Client: What is the target, and where is its site?

Consultant: It is a macro domain-containing protein from Bacillales, possibly just one domain of it. The site is made of loops bearing aromatic side chains and several lysines.

Client: The target sequence is: MEFQEIKKDLFSMPEDYCLAHCISADAKMGAGIAVQFRKRFKLSSLQEKANRNELLVGECYKVERVFNLITKSKYWQKPTYDTLTLSLRAMKEICLQEAVNQIAMPEIGCGLDKLQWEKVKEIIMKEFKDTPIQITVCRL

The starting minibinder, our first template, is: GKSAEEIVEELKKMSKEERVASLAKYFKYMTAEQRIAVRNAMDSEELEKVFKTAMEELEKQPDYDKIVNQ

Modelled complex:
Amino acid sequence: MEFQEIKKDLFSMPEDYCLAHCISADAKMGAGIAVQFRKRFKLSSLQEKANRNELLVGECYKVERVFNLITKSKYWQKPTYDTLTLSLRAMKEICLQEAVNQIAMPEIGCGLDKLQWEKVKEIIMKEFKDTPIQITVCRL
Amino acid sequence: GKSAEEIVEELKKMSKEERVASLAKYFKYMTAEQRIAVRNAMDSEELEKVFKTAMEELEKQPDYDKIVNQ
């Protein structure tokens, strides 16, 4: 695996990158960077699943090139490192199954979700360690 | 408007019975981001429980979808 942190707008990454972000199982995407994901990508099928209570904490759902990591139940709750780990593991399994080798993401779990980047980074590197997957973290 | 910290200090001066209703009233006029800021300003388990209960009461409102999407 390769891991790099760069100063770049996540949404300017080449279209052959898949993107990842964290959301709640209610799929509101009403705060933080998730608002931009909702505006830029057609995620209505995911929100319909959420309305049927079909999204599970600790899982990951890929809609086109977007990986949606379900790290908490309601938008107003906080994730844990455990739910983040489980959802990252689920994403890895999808990547291996679909031969997705390039992922771009923000500093997931940080900001409004209040996880510490140094711990999140360790989780990402440990989970993807023995994969061909390249992880690019975009900061502005 | 009041900051998240000002709201939390106001809640501390109220009785326990008044806290949920007062906070739910604030929530009707907030964005999702503002509600999360209030969550992040809660500094005790008791206040975190008040926050959760107020959100659960807001979720029962017939106009909840309109409120949450503002």
């Amino acid at each position: 695996m390769e891991f790099q942190e760069i100063k770049k707008d996540l949404f300017s990454m080449p279209e052959d990158y898949c993107l990842a972000h964290c959301i709640s199982a209610d799929a509101k995407m009403g705060a933080g960077i998730a608002v931009q994901f909702r505006k830029r990508f057609k995620l209505s099928s995911l929100q319909e699943k959420a309305n049927r209570n079909e999204l599970l904490v600790g899982e990951c759902y890929k809609v086109e090139r977007v990986f949606n990591l379900i790290t908490k139940s309601k938008y107003w709750q906080k994730p844990t490192y455990d739910t983040l780990t489980l959802s990252l593991r689920a994403m890895k399994e999808i990547c291996l199954q679909e031969a997705v080798n390039q992922i771009a993401m923000p500093e997931i779990g940080c900001g409004l979700d209040k996880l510490q980047w140094e711990k999140v980074k360790e989780i990402i590197m440990k989970e993807f360690k023995d994969t061909p997957i390249q992880i690019t973290v975009c900061r502005l | 408007g009041k900051s998240a910290e000002e709201i939390v200090e106001e809640l501390k001066k109220m009785s326990k019975e008044e806290r949920v209703a007062s906070l739910a009233k604030y929530f009707k006029y907030m964005t999702a981001e503002q509600r999360i800021a209030v969550r992040n300003a809660m500094d005790s388990e008791e206040l975190e429980k008040v926050f959760k209960t107020a959100m659960e009461e807001l979720e029962k409102q017939p106009d909840y979808d309109k409120i949450v999407n503002q």

Consultant: That binder meets the loops with helices 3, 4 and 5. All structures and binding outcomes here are computed, not measured.

Client: In round one, what's the binding outcome of Phe51→Tyr, Glu59→Arg and Tyr64→Phe?

Consultant: A large predicted reduction, with no reliable pose. In the template, Phe51 rests against target Trp76, Tyr64 grazes Tyr75, and Glu59 forms a salt bridge with Lys74 and a hydrogen bond to Trp76. Arginine would plausibly repel that lysine, though no swap is isolated.

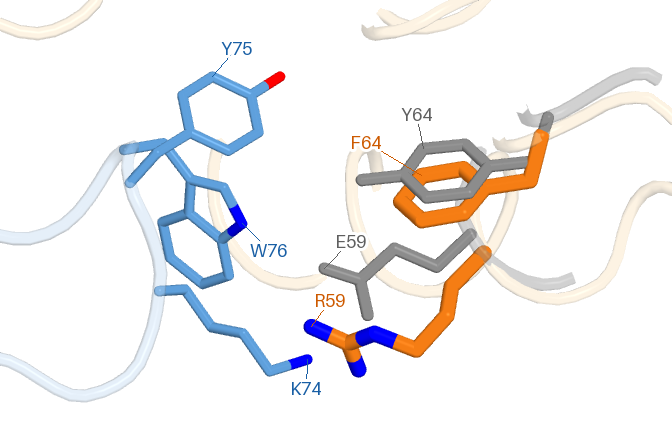
Glu59→Arg and Tyr64→Phe overlaid on the earlier pose near Lys74, Tyr75 and Trp76, with old side chains gray, new ones orange and target residues blue. Only one of the repeated predictions is pictured each time, with dashes for its possible hydrogen bonds; a bond that most other predictions lack is treated as absent in the text.

Client: Is the variant with Asn40→Tyr and Glu59→Asp a weaker or stronger partner?

Consultant: Much weaker, the prediction suggests, and its placement is uncertain. Binder Asn40 lies against target Lys114, where tyrosine may be too bulky. Aspartate keeps the charge at 59 but may fall short of its partners. Either could be responsible.

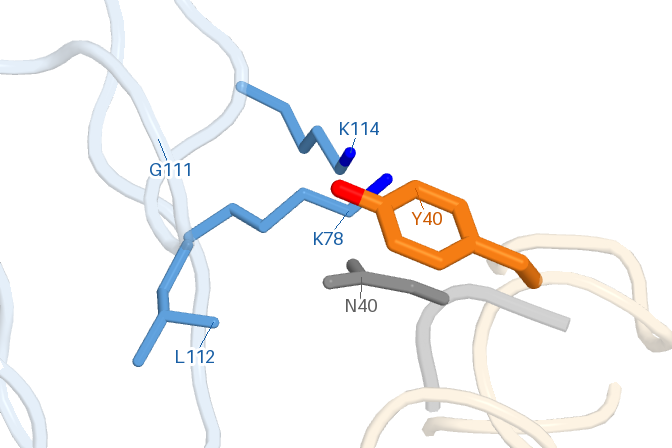
Asn40→Tyr overlaid on the earlier pose near target Lys78, Leu112 and Lys114.

Client: Assess whether Ala32→Met damages binding.

Consultant: It doesn't; predicted binding improves greatly, making this the template. On helix 3, alanine touches target Gly30 and Tyr75. Methionine keeps both and reaches Lys28, so its flexible, nonpolar chain probably fills spare room.

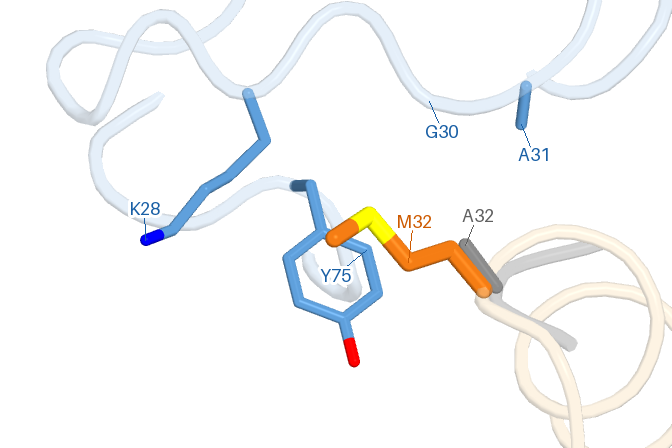
Ala32→Met beside target Lys28, Gly30, Ala31 and Tyr75.

Client: Does Glu59→Gly improve binding, or is it a liability?

Consultant: It's a serious predicted liability, leaving no dependable pose. Glycine removes the side chain that holds target Lys74 and Trp76, and may also loosen helix 4. This lone swap shows that the position matters.

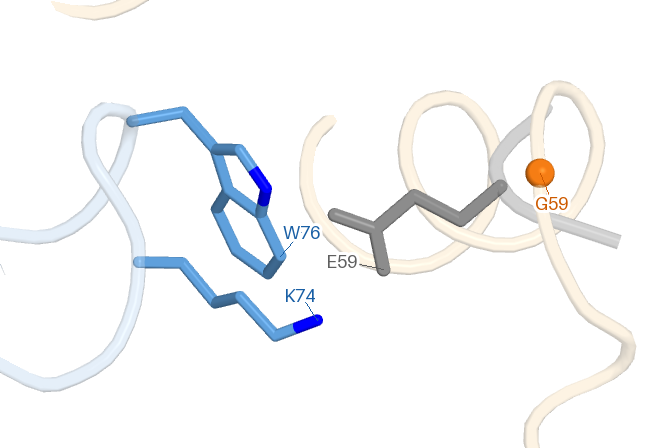
Glu59→Gly overlaid on the earlier pose near target Lys74 and Trp76.

Client: Relative to the template, is Glu48→Gln a tighter or looser binder?

Consultant: Neither; predicted affinity is about level, so the template stays. Glu48, on helix 4, only brushes target Lys78, and glutamine makes no lasting contact. That charge seems dispensable.

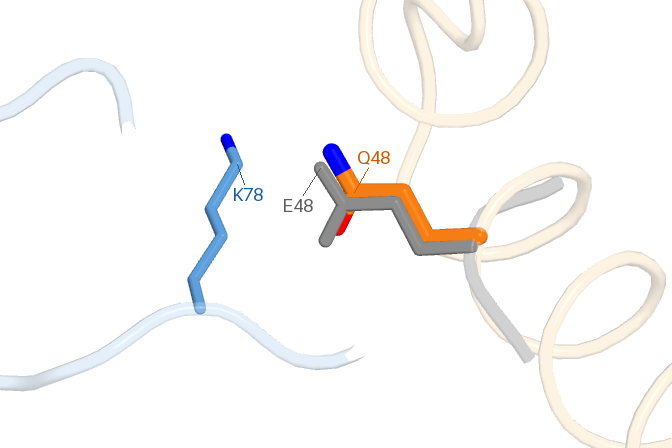
Glu48→Gln near target Lys78.

Client: What's the outcome of Arg39→Met with Lys52→Glu?

Consultant: A steep predicted drop, with no trustworthy pose. Binder Arg39, despite the nearby positive Lys72, hydrogen-bonds to the target backbone at Trp76, Gln77 and Leu112 and leans on Lys78. Methionine cannot supply those bonds, a likely cause, although Lys52, which touches Trp76, changes too.

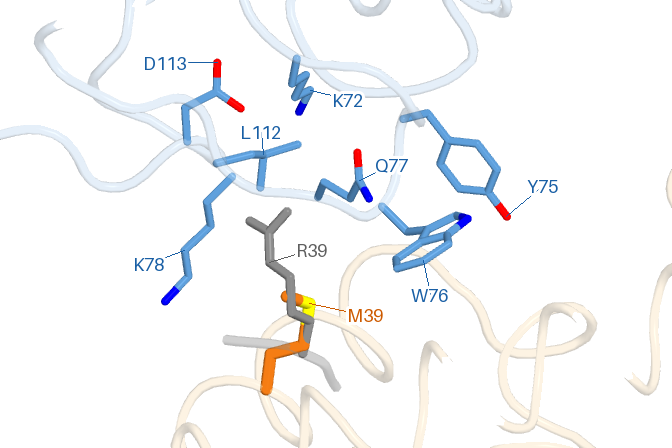
Arg39→Met overlaid on the earlier pose near target Lys72, Trp76, Gln77 and Leu112.

Client: Do Arg39→Glu and Asp65→Glu make a weaker or stronger partner?

Consultant: Far weaker, by prediction, with the pose unresolved. Glutamate at 39 might seem suited to the target's lysines, but it cannot donate arginine's hydrogen bonds to the backbone. Binder Asp65 only skims Lys28, so I suspect position 39.

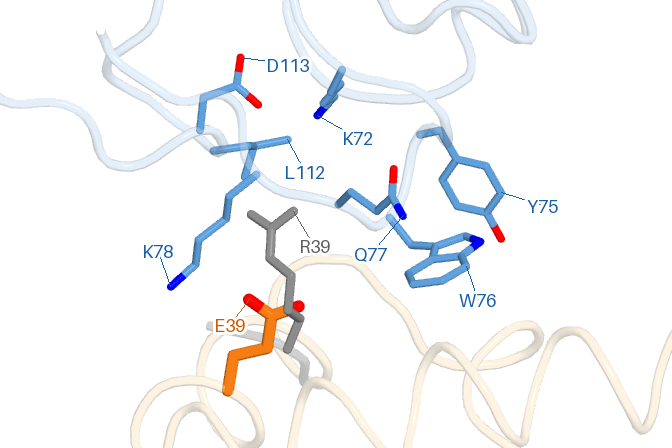
Arg39→Glu overlaid on the earlier pose near target Lys72, Trp76, Gln77 and Leu112.

Client: Assess whether Ser22→Thr, Lys52→Glu and Thr53→Ser damage binding.

Consultant: They do; predicted binding suffers badly, and no clear pose emerges. Of these binder residues, only Lys52 steadily touches the target, at Trp76. The contacts don't explain a loss this large.

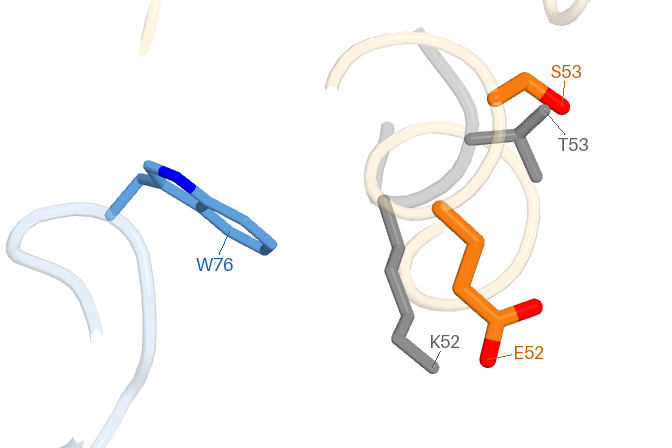
Lys52→Glu and Thr53→Ser overlaid on the earlier pose near target Trp76.

Client: Is Lys52→Glu with Glu56→Gln an improvement or a liability?

Consultant: Neither; it's neutral in the prediction and isn't kept. Glu52 rests on target Trp76 as lysine does, and position 56 grazes that ring before and after. Either charge seems acceptable at 52, pointing to the accompanying swaps in the earlier losses.

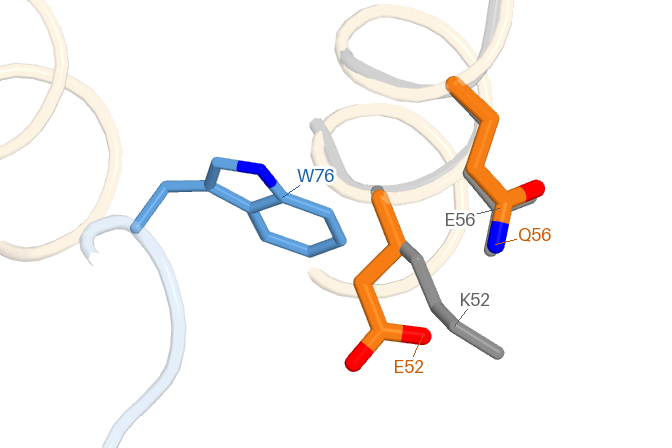
Lys52→Glu and Glu56→Gln beside target Trp76.

Client: Against the template, does Asp65→Tyr bind tighter or looser?

Consultant: Neither; expected affinity roughly matches. The aspartate on helix 5 has only a marginal contact with target Lys28, and tyrosine finds no steady partner, so little seems at stake.

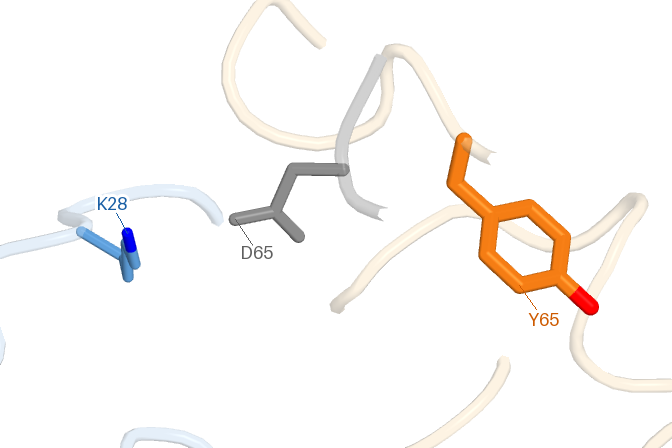
Asp65→Tyr near target Lys28.

Client: What comes of Glu33→Asp, Ile36→Thr and Glu59→Arg?

Consultant: A large reduction in predicted binding, without a credible pose. Binder Glu33 skims the target loop around Ala31, while Ile36 nestles against Tyr75 and Leu112. Threonine would offer less nonpolar surface, and Arg59 would again face Lys74. Their shares can't be separated.

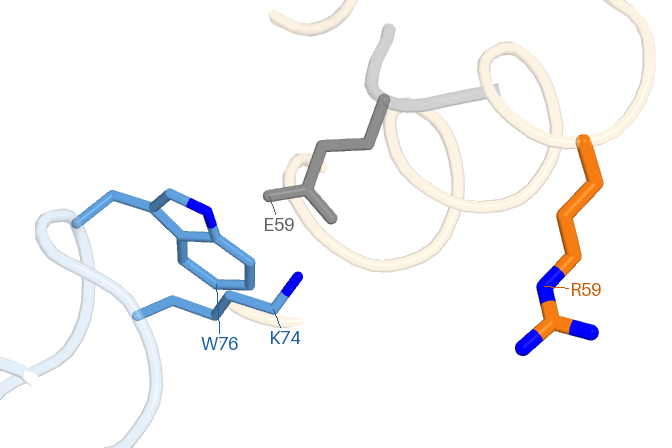
Glu59→Arg overlaid on the earlier pose near target Lys74 and Trp76.

Client: Is the Met32→Asp variant a weaker or stronger partner?

Consultant: Much weaker, it appears from the prediction. Aspartate still touches target Tyr75 and gains a hydrogen bond to it, but loses Lys28 and Gly30. The pose shifts, and binder Asn40 loses a hydrogen bond to Leu112's backbone. Nonpolar reach seems worth more here than the new bond.

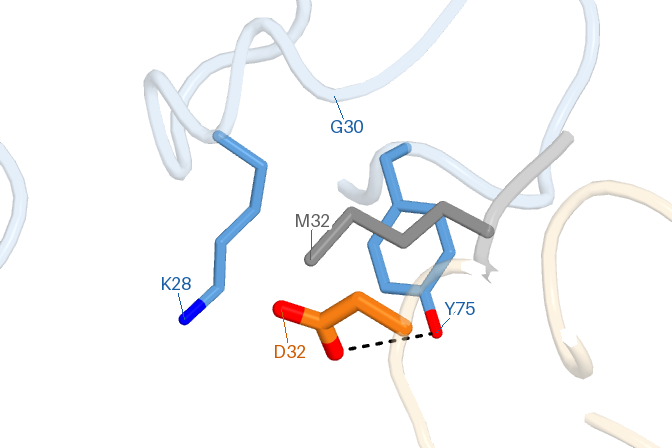
Met32→Asp beside target Lys28, Gly30 and Tyr75.

Client: Assess whether Arg35→His, Lys52→Glu and Gln61→Asp damage binding.

Consultant: They don't; computed binding improves, and all three enter the template. On helix 3, histidine retains arginine's hydrogen bond to target Tyr75 and also packs against it. Glu52 stays on Trp76, while loop position 61 has no lasting contact either way. The added packing may help, but it isn't tested alone.

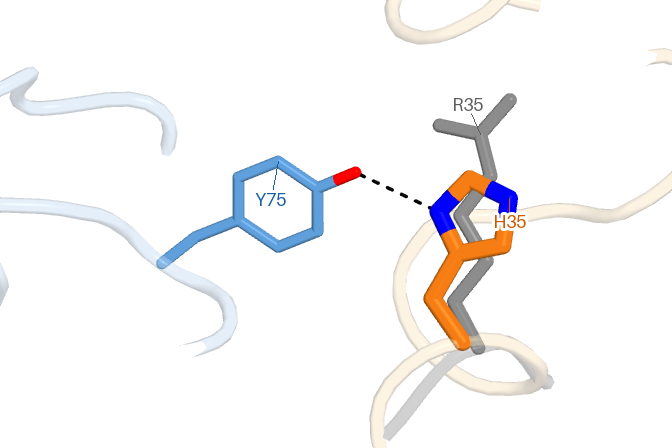
Arg35→His beside target Tyr75.

Client: Do Lys16→Glu and Glu56→Gln help binding or hurt it?

Consultant: Neither; the prediction hardly moves, and the template stands. Position 16, on helix 2, makes no steady target contact with either side chain, and position 56 gives up only a faint touch on Trp76.

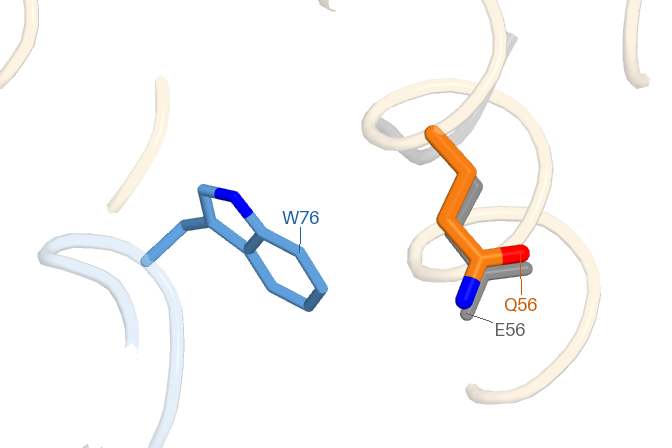
Glu56→Gln near target Trp76.

Client: Compared with the template, is Met42→Ala tighter or looser?

Consultant: Far looser, as modelled, with no settled pose. This binder loop residue has no steady target contact, so the interface doesn't explain it. Methionine may support the binder's own fold just after helix 3.

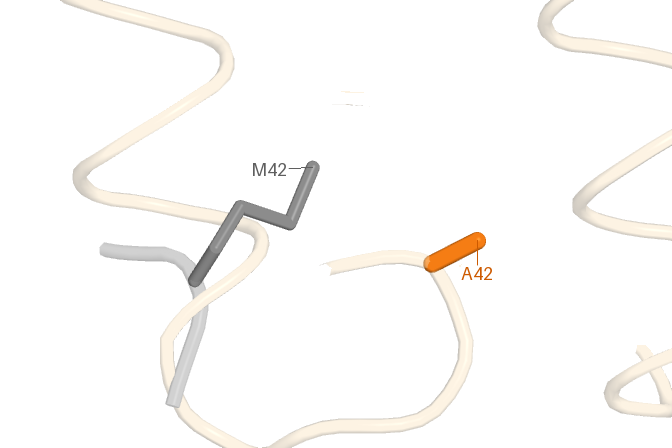
Met42→Ala overlaid on the earlier pose, with no target residue close enough to draw.

Client: What's the binding outcome of Glu45→Pro with Thr53→Ser?

Consultant: A predicted improvement, and both are kept. Neither helix 4 position holds a target contact before or after, but binder Arg39 gains a salt bridge with target Asp113. Proline might steady the start of the helix, though neither swap can be credited alone.

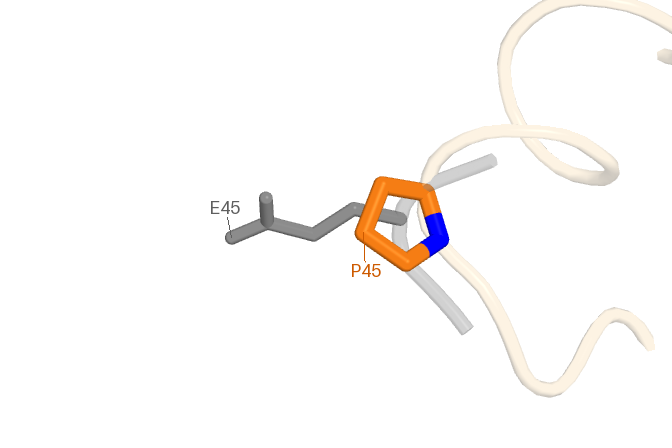
Glu45→Pro, with no target residue close enough to draw.

Client: Which design is best overall?

Consultant: That latest template: GKSAEEIVEELKKMSKEERVASLAKYFKYMTMEQHIAVRNAMDSPELEKVFESAMEELEKDPDYDKIVNQ

It carries Ala32→Met, Arg35→His, Glu45→Pro, Lys52→Glu, Thr53→Ser and Gln61→Asp. Its predicted binding is far better than the starting design's, with a confidently modelled interface.

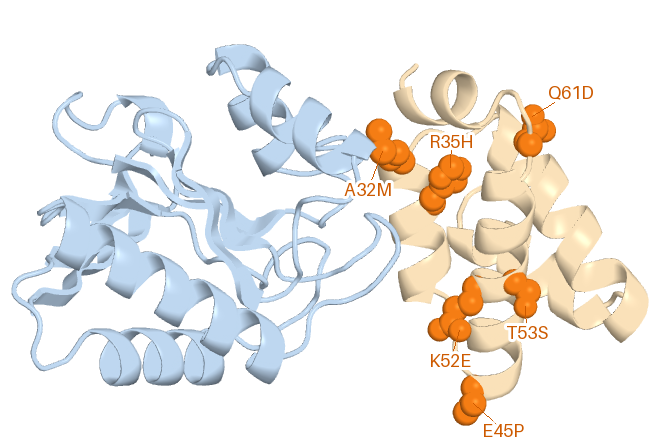
The final complex, with the target pale blue, the binder pale orange and side chains that differ from the start as orange spheres.

Client: So what does this target want from a binder?

Consultant: The predictions favor covering target Tyr75 and Trp76 while anchoring to the surrounding loops. On the binder, that means a long nonpolar side chain at 32, the clearest single gain, and arginine at 39 to bond with the target backbone and Asp113. Glutamate at 59 supplies the charge and reach for Lys74 and Trp76.

His35, Ile36, Phe51, Met55 and Val68 pack around the aromatic pair, and Asn40 bonds to Leu112's backbone, though none is tested alone. Positions 48, 52, 56 and 65 look more tolerant, even though Asp65 pairs with target Lys28 in the final model.

The predictions argue against aspartate at 32, replacing Arg39 or Glu59, and trimming Met42 to alanine. They also caution against Ser22→Thr, the remaining suspect in its round, since its companion swaps both appear in the best design.